# Nanobody designs against Mu-like prophage FluMu protein gp41

Target, FluMu gp41: MDDQSNKQWDGLTISGELRIGVYYAGSLHKRFTLRMPVTGDLIAAQELHPNGPLQLVTVEVYRRQLLALGDIPPEHLTTDLLRSSLAEFDLGVIADADEELEKKLMPPSADSPTGGESSTD

Starting nanobody (numbered sequentially, not by an antibody scheme): QVQLVESGGGLVQPGGSLRLSCAASRSGGRIIEMGWYRQAPGKERESVASHPRFMPIKYADSVKGRFTISRDNAKNTVYLQMNSLKPEDTAVYYCTTIIAFGFTRSWGQGTQVTVSS

Predicted structure:
């Protein structure tokens, strides 16, 4: 099944590899593709977790940005899976990839995506 | 690891203003929150303001309307604009960050703010 969100994304992405990996259905999955976040990701994560904690909101946003993780079917690449199976080091790997995406949007000039403010990327 | 360098503290009269700055340098792990805590003598360290990446800015009730936190992401720097200062704001102010690697919190060495006549 094609993930329709993945099929519709023609913006910036980055590929990377988890250090430890997520075990799923008998296999260890490490290769990932991360898209840049959009305003809807932040809004949706906060609507699901209006009082946080920051850790859960962060995982929720990154889960939405993950277009792929190994061969895990998209409908099974969920926040619950990441909460139970993503190593803390690997959350950092995803976070570093997210930062590299941000750098690629605009070389060191001020970026101003929709909703960009003092706290934004 | 994250190294935090605060500046901007000092002695100020009641009603005055100060602006604290904190520059972060790191070798890995994205900073997902920057903020300020303070500790007055004989008291527990308390949160003053936080600026998380994915959640709203939050202030302690005692400073709402007087203090403003802001970030310059290009410089990895957080600021605390403190207006209408009161003697009870006297404390050591600590810059703090959370990084995504294990959501580890780091602290600066602190900068003294003294509000007195």
């Amino acid at each position: 099944m094609d993930d329709q969100s993945n099929k519709q994304w023609d913006g910036l992405t980055i590929s990377g590899e988890l250090r430890i990996g997520v075990y799923y259905a008998g296999s260890l999955h490490k290769r990932f593709t991360l898209r840049m976040p959009v305003t809807g990701d932040l809004i949706a994560a906060q609507e699901l977790h209006p009082n946080g904690p920051l850790q859960l909101v962060t995982v929720e946003v990154y889960r939405r940005q993950l277009l792929a993780l190994g061969d895990i079917p998209p409908e099974h690449l969920t926040t619950d899976l990441l909460r139970s199976s993503l190593a803390e080091f690997d959350l950092g790997v995803i976070a570093d990839a997210d930062e590299e995406l941000e750098k690629k949007l605009m070389p060191p000039s001020a970026d101003s995506p929709t909703g960009g403010e003092s706290s934004t990327d | 690891q994250v190294q935090l360098v605060e500046s901007g503290g000092g002695l100020v009269q009641p009603g005055g203003s100060l602006r604290l700055s904190c520059a972060a340098s790191r070798s890995g792990g994205r900073i997902i929150e920057m903020g300020w805590y303070r500790q007055a003598p004989g008291k527990e360290r308390e949160s003053v303001a936080s600026h998380p990446r994915f959640m709203p800015i939050k202030y302690a009730d005692s400073v709402k309307g007087r203090f403003t936190i802001s970030r310059d992401n290009a410089k990895n720097t957080v600021y605390l604009q403190m207006n209408s200062l009161k003697p009870e704001d006297t404390a050591v102010y600590y810059c703090t960050t959370i990084i995504a690697f294990g959501f580890t919190r780091s602290w600066g060495q602190g900068t003294q703010v003294t509000v007195s006549s």

Every structure and every verdict on binding here comes from a prediction, not a measurement.

## The loops around target Leu54 and Asp98

The first design changes the binder's isoleucine 32 to leucine and arginine 53 to phenylalanine. Ile32, in CDR1, rests on target Leu54, and Arg53, in CDR2, forms a salt bridge with target Asp98. The variant is predicted to be a severely compromised binder, so the starting sequence remains the incumbent, the best design so far. No reliable pose emerges. Losing the charge pair is a plausible cause, though the two changes cannot be separated.

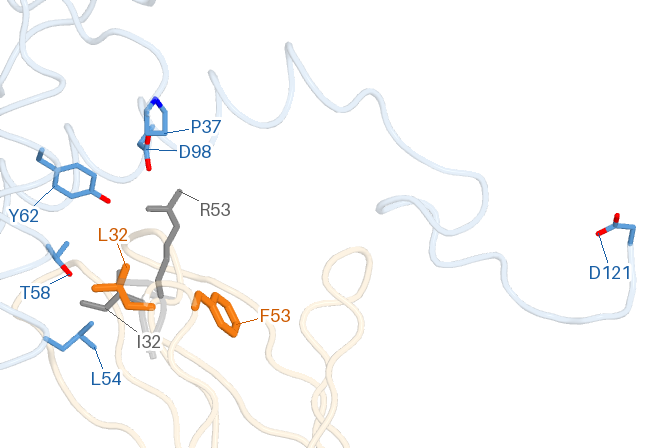
Isoleucine 32 to leucine and arginine 53 to phenylalanine near target Leu54 and Asp98, with old side chains gray, new ones orange and target residues blue. Dashes in these pictures mark polar contacts in a single prediction; the description keeps to bonds found in a majority of the models.

The next design changes arginine 30 to tyrosine and proline 52 to lysine. In CDR1, Arg30 lies along target Ala95 and Glu99 and pairs with Asp98 and Glu102, while Pro52 of CDR2 touches target Leu54. The complex is expected to form far less readily than with the incumbent. Its geometry is uncertain, but tyrosine cannot match arginine's charge against this acidic helix, and lysine may sit poorly beside a leucine.

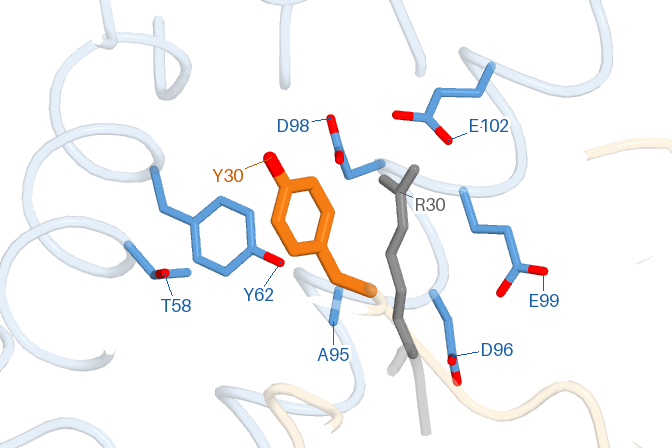
Arginine 30 to tyrosine beside target Ala95, Asp98, Glu99 and Glu102.

Isoleucine 32 to arginine comes with phenylalanine 101 to tyrosine. Ile32 contacts target Leu54, and Phe101, in CDR3, only brushes target Glu88, Phe89 and Gly92. Predicted affinity drops steeply. The binder cannot be placed with confidence, although a long, charged residue may be a poor fit next to the target leucine.

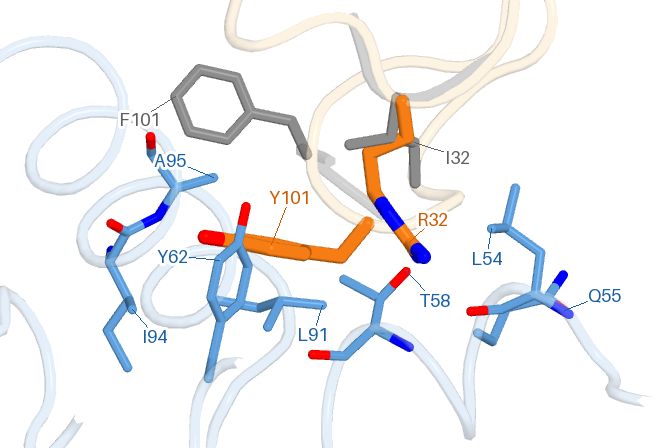
Isoleucine 32 to arginine and phenylalanine 101 to tyrosine, overlaid on the incumbent's pose, with target Leu54, Thr58, Tyr62 and Leu91.

Another design changes arginine 53 to tyrosine and glycine 102 to tryptophan. Arg53 pairs with target Asp98, and Gly102 of CDR3 grazes target Glu88. It is modelled as a much weaker binder, with no dependable pose. An aromatic ring again replaces the charge at position 53, suggesting that the salt bridge matters, but tryptophan's bulk could also contribute.

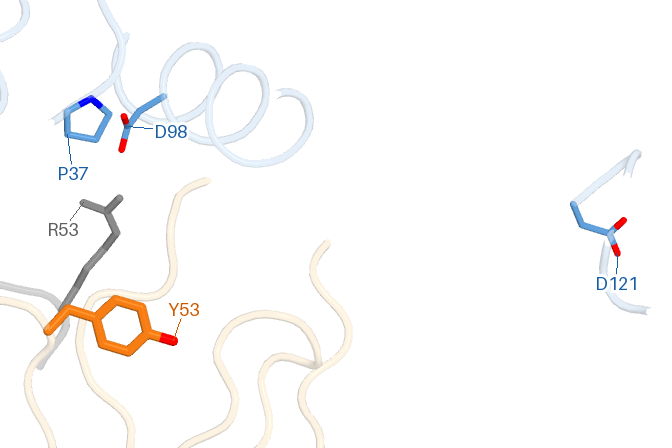
Arginine 53 to tyrosine with target Pro37, Asp98 and Asp121.

## CDR2's hydrophobic contacts and the edge of CDR3

Phenylalanine 54 to isoleucine is paired with glycine 102 to phenylalanine. The binder's Phe54 nestles among target Leu42, Thr58, Val61 and Tyr62, and its backbone hydrogen bonds to target Gln46. Gly102 lies at the fringe of target Glu88. With these changes, the complex is predicted to form less readily. The new contacts are unresolved, but isoleucine probably fills the largely nonpolar patch less well than a broad ring does.

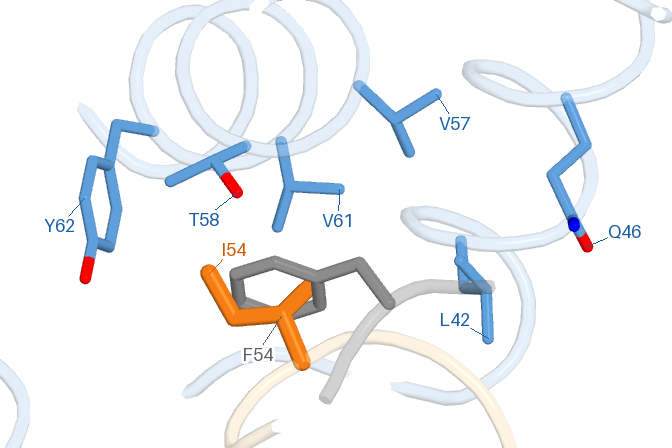
Phenylalanine 54 to isoleucine among target Leu42, Thr58, Val61 and Tyr62.

The following design changes methionine 55 to isoleucine and alanine 100 to asparagine. Met55 lies over target Gly52, Leu54 and Val57, and Ala100 lightly touches target Leu91, Gly92 and Ala95. Predicted affinity falls sharply. With no trustworthy structure, either branching at position 55 or a larger, polar residue at position 100 could be responsible.

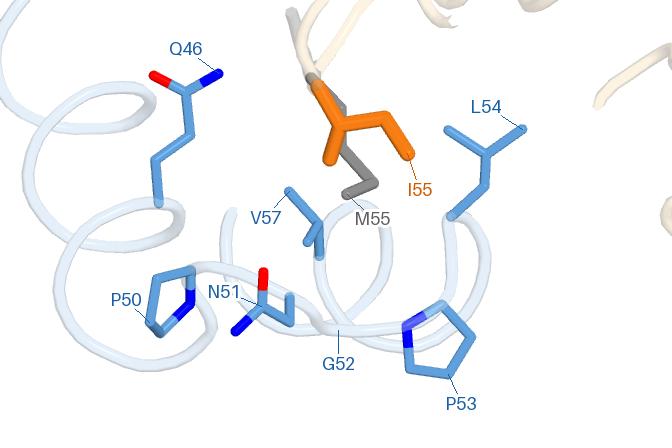
Methionine 55 to isoleucine beside target Gly52, Leu54 and Val57.

## CDR1 and the acidic helix

Arginine 30 to histidine is combined with glutamate 33 to isoleucine. Arg30 bridges to target Asp98 and Glu102, while Glu33 leans on target Leu54. The design behaves in the prediction as a poorer binder than the incumbent. Its pose is unsettled. Histidine is shorter than arginine and mostly uncharged at neutral pH, so it is unlikely to preserve the salt bridges.

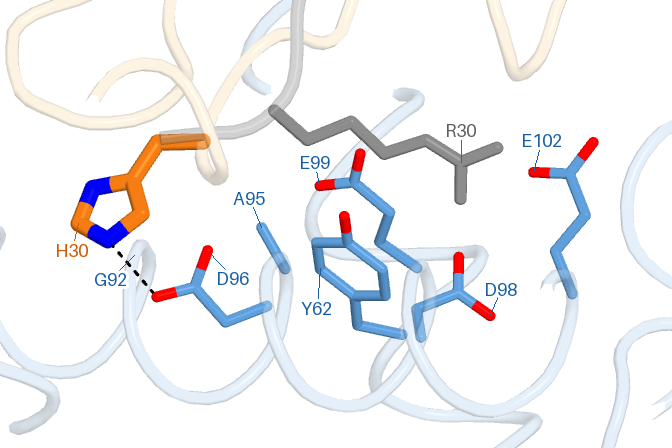
Arginine 30 to histidine facing target Asp98, Glu99 and Glu102.

The same positions, facing the acidic helix and target Leu54, next change from arginine 30 to tyrosine and glutamate 33 to phenylalanine. The complex is expected to form less readily. No firm placement is found, and whatever nonpolar contact the rings might offer apparently fails to make up for the residues removed.

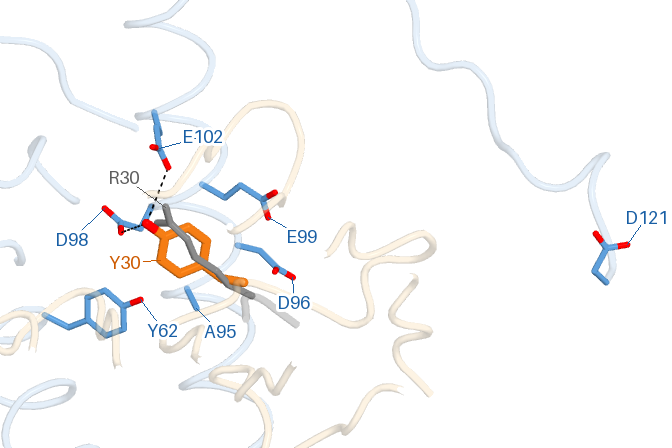
Arginine 30 to tyrosine near target Tyr62, Asp98 and Glu102.

Arginine 30 to tyrosine then appears with glutamate 33 to arginine, again replacing the partners of the acidic helix and target Leu54. Predicted affinity goes down by a wide margin. The contacts cannot be read reliably, but a positive charge at position 33 seems to be no substitute for one at position 30.

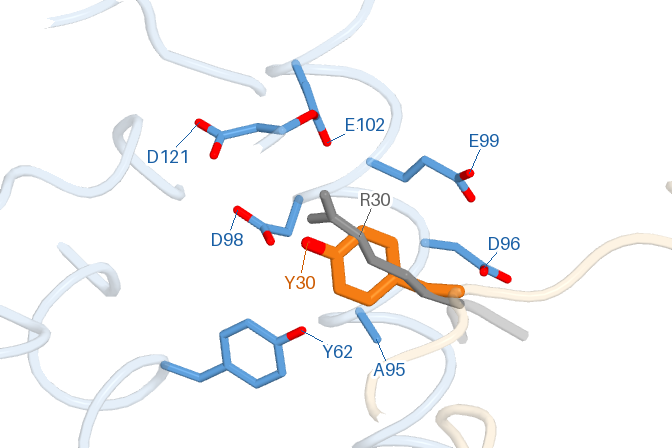
Arginine 30 to tyrosine, superimposed on the incumbent's pose, with target Asp98, Glu99 and Glu102.

The next design changes arginine 26 to glutamate and glycine 102 to methionine. Arg26, in CDR1, has no consistent target contact, and Gly102 just reaches target Glu88. The variant is predicted to bind about as well as the incumbent, which stays in place. Glu26 finds no steady partner, Met102 rests against target Glu88, and Arg30 adds a salt bridge to target Glu99. Position 102 appears to have room for a flexible side chain, though the added contacts bring no net benefit.

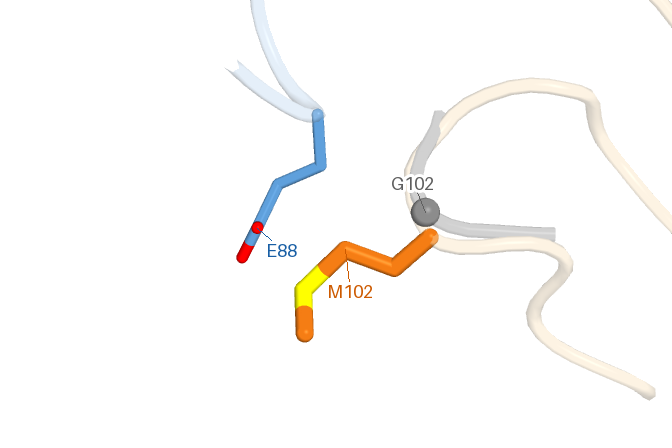
Glycine 102 to methionine next to target Glu88.

Arginine 30 to glycine and isoleucine 32 to glycine remove the side chains that meet the acidic helix and target Leu54. The modelled complex forms much less readily, and no convincing pose remains. Besides giving up those contacts, the glycines may leave CDR1 too flexible to hold its shape.

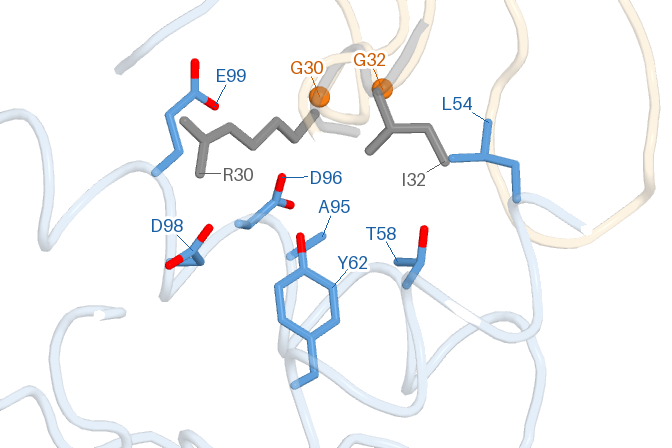
Arginine 30 and isoleucine 32 to glycine, overlaid on the incumbent's pose, with target Leu54, Ala95 and Asp98.

## The surface around target Leu54, Thr58 and Tyr62

Isoleucine 32 to glutamine comes with isoleucine 99 to threonine. Ile32 sits against target Leu54, whereas Ile99, in CDR3, makes no lasting contact. Predicted affinity goes up, and this design becomes the incumbent. Gln32 hydrogen bonds to target Tyr62, while Thr99 still has no steady partner. A neutral side chain able to reach the tyrosine may explain the gain, but an indirect effect of Thr99 on CDR3 is also possible.

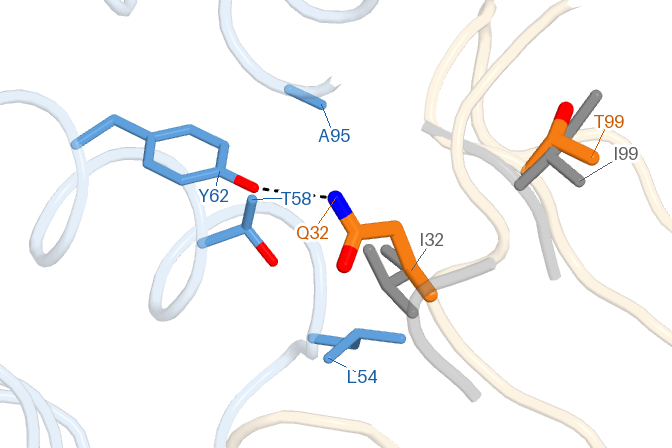
Isoleucine 32 to glutamine and isoleucine 99 to threonine, with target Leu54, Thr58 and Tyr62.

On that background, the next design changes glutamine 32 to methionine and methionine 55 to glutamine. Gln32 holds the hydrogen bond to target Tyr62, and Met55 covers target Gly52, Leu54 and Val57. The variant is predicted to be an improved binder, and both changes are carried forward. Met32 settles against target Thr58. The binder's Gln55 hydrogen bonds to the backbone of target Gly52 while still touching Leu54, and Arg53 gains a salt bridge to target Glu102. The swap plausibly puts a nonpolar chain against the helix and an amide beside an available loop backbone, though neither change is tested alone.

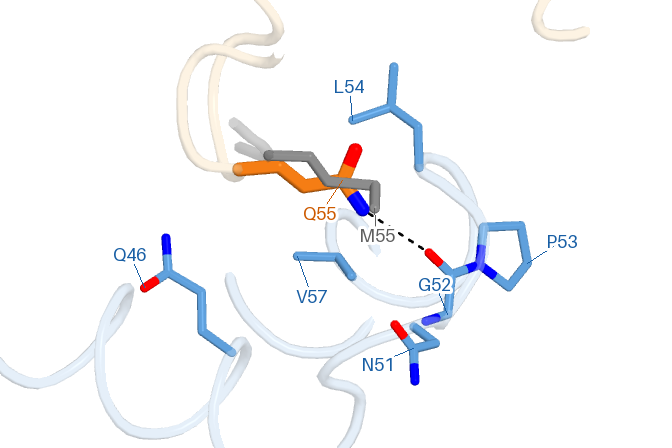
Methionine 55 to glutamine beside target Gly52, Pro53, Leu54 and Val57.

Phenylalanine 54 to methionine is joined by phenylalanine 103 to lysine. Phe54 occupies the patch formed by target Leu42, Thr58, Val61 and Tyr62, and Phe103 of CDR3 presses on target Leu54, Gln55, Thr58 and Leu91. The complex is expected to form far less readily. No pose can be trusted, but both rings probably serve as hydrophobic anchors, and burying lysine's charge would be costly.

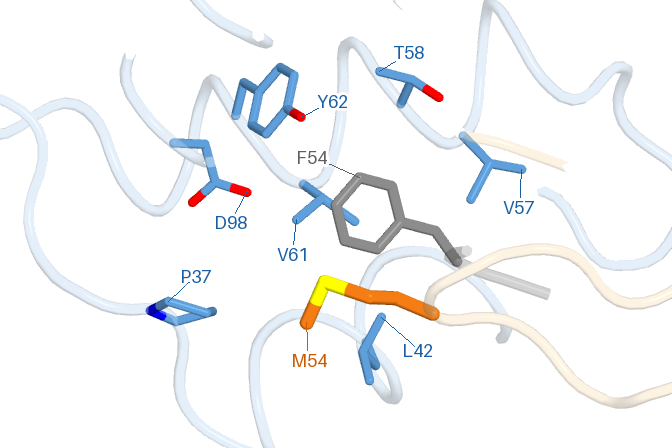
Phenylalanine 54 to methionine, laid over the incumbent's pose, with target Leu42, Thr58, Val61 and Tyr62.

## The loop flanks and the central contacts

Another design changes isoleucine 57 to leucine and phenylalanine 101 to glutamine. Ile57, in CDR2, has no regular target contact, while Phe101 in this incumbent lies against target Phe89, Gly92 and Asp96. Predicted affinity rises, making this the new incumbent. Leu57 makes no steady contact either, and Gln101 only skims target Phe89. The contacts do not explain the improvement.

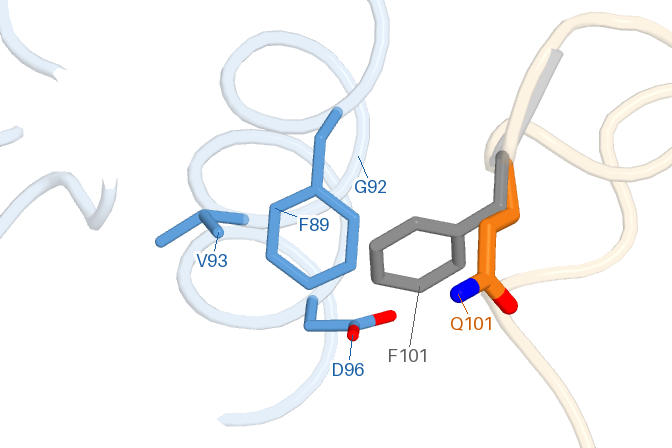
Phenylalanine 101 to glutamine near target Phe89, Gly92 and Asp96.

The binder's glutamine 55 to threonine is paired with glycine 102 to asparagine. That glutamine bonds to the backbone of target Gly52 and touches Leu54 and Val57, while Gly102 grazes target Glu88. The design is modelled as a weaker binder and is set aside. Thr55 keeps the nonpolar contacts but loses the hydrogen bond, probably because it is too short, and Asn102 remains marginal. Elsewhere, Arg30 gains a hydrogen bond to target Tyr62, Pro52 meets target Leu54 and Gln101 closes on target Phe89, apparently without compensating.

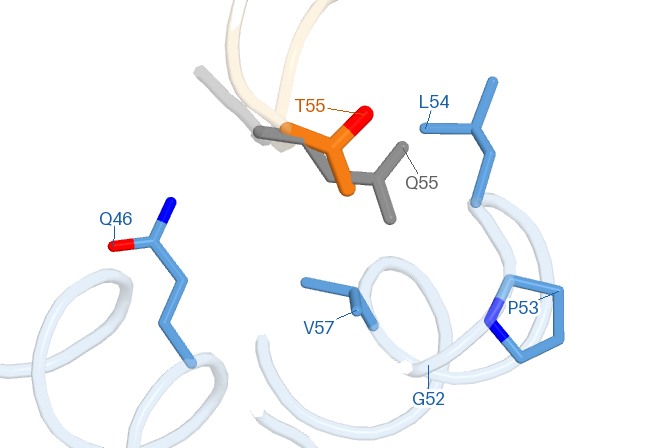
Glutamine 55 to threonine beside target Gly52, Leu54 and Val57.

Within CDR3, isoleucine 98 to serine accompanies phenylalanine 103 to methionine. Ile98 makes glancing contact with target Leu54, and Phe103 spans target Leu54, Gln55, Thr58 and Leu91. The complex is predicted to form less readily, so the incumbent stands. The binder shifts: Ser98 has no stable contact, Met103 keeps only target Gln55 and Thr58, and Met32 leaves target Thr58. Pro52 and Gln101 pick up target Leu54 and Phe89, respectively. The lost leucine contacts suggest that a ring at position 103 helps seat the binder.

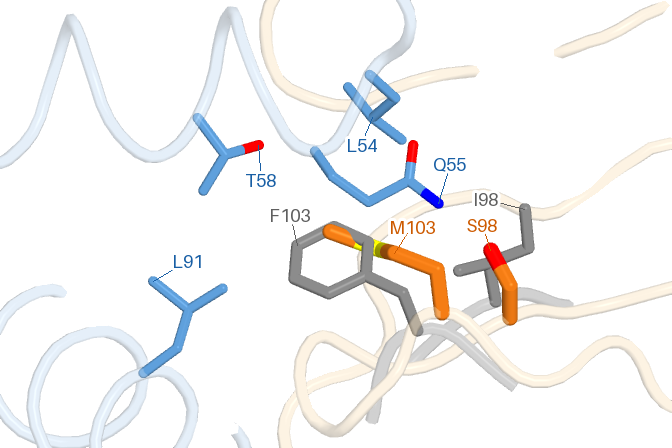
Phenylalanine 103 to methionine and isoleucine 98 to serine, with target Leu54, Gln55, Thr58 and Leu91.

Methionine 32 to glutamine is combined with phenylalanine 54 to isoleucine. Met32 rests on target Thr58, and Phe54 sits among target Leu42, Thr58, Val61 and Tyr62. Predicted affinity falls far below the incumbent's, and no credible pose is found. Glutamine at position 32 is compatible with an earlier incumbent, so suspicion falls mainly on the missing ring, although this design does not isolate it.

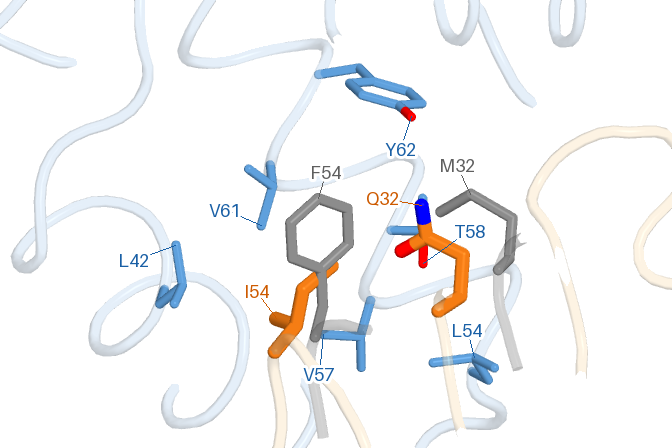
Phenylalanine 54 to isoleucine and methionine 32 to glutamine, with target Leu42, Thr58, Val61 and Tyr62.

## The whole interface

The best design overall carries isoleucine 32 to methionine, methionine 55 to glutamine, isoleucine 57 to leucine, isoleucine 99 to threonine and phenylalanine 101 to glutamine. It is predicted to bind far better than the starting nanobody, and its interface is modelled with confidence.

Its sequence: QVQLVESGGGLVQPGGSLRLSCAASRSGGRIMEMGWYRQAPGKERESVASHPRFQPLKYADSVKGRFTISRDNAKNTVYLQMNSLKPEDTAVYYCTTITAQGFTRSWGQGTQVTVSS

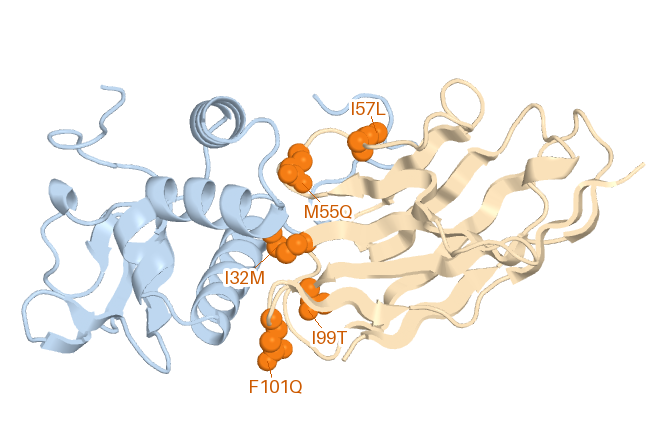
The whole final complex, with the target pale blue, the binder pale orange and side chains that differ from the start as orange spheres.

The predictions favor long, positive side chains facing the target's acidic helix. The binder's Arg30 and Arg53 both pair with target Asp98 and Glu102, and Arg30 also lies along Ala95 and Glu99, with a backbone hydrogen bond to Asp96. Arg26 reaches target Glu99 in the best design, though its value there is untested.

They also favor aromatic rings on the nonpolar surfaces: binder Phe54 against target Leu42, Thr58, Val61 and Tyr62, and binder Phe103 against target Leu54, Gln55, Thr58 and Leu91. Nearby, position 32 does best with a long, neutral side chain such as methionine, and position 55 with a glutamine that reaches the backbone of target Gly52. Position 101 does not need a ring, and nothing tried at position 102 is part of an improvement over glycine.

Because the changes come in pairs, these assignments are inferences. Still, every design that replaces Arg30, Arg53, Phe54 or Phe103 is predicted to bind worse. The predictions argue against trading those arginines for neutral residues, swapping those rings for aliphatic or charged side chains, or putting a short, branched residue at position 55.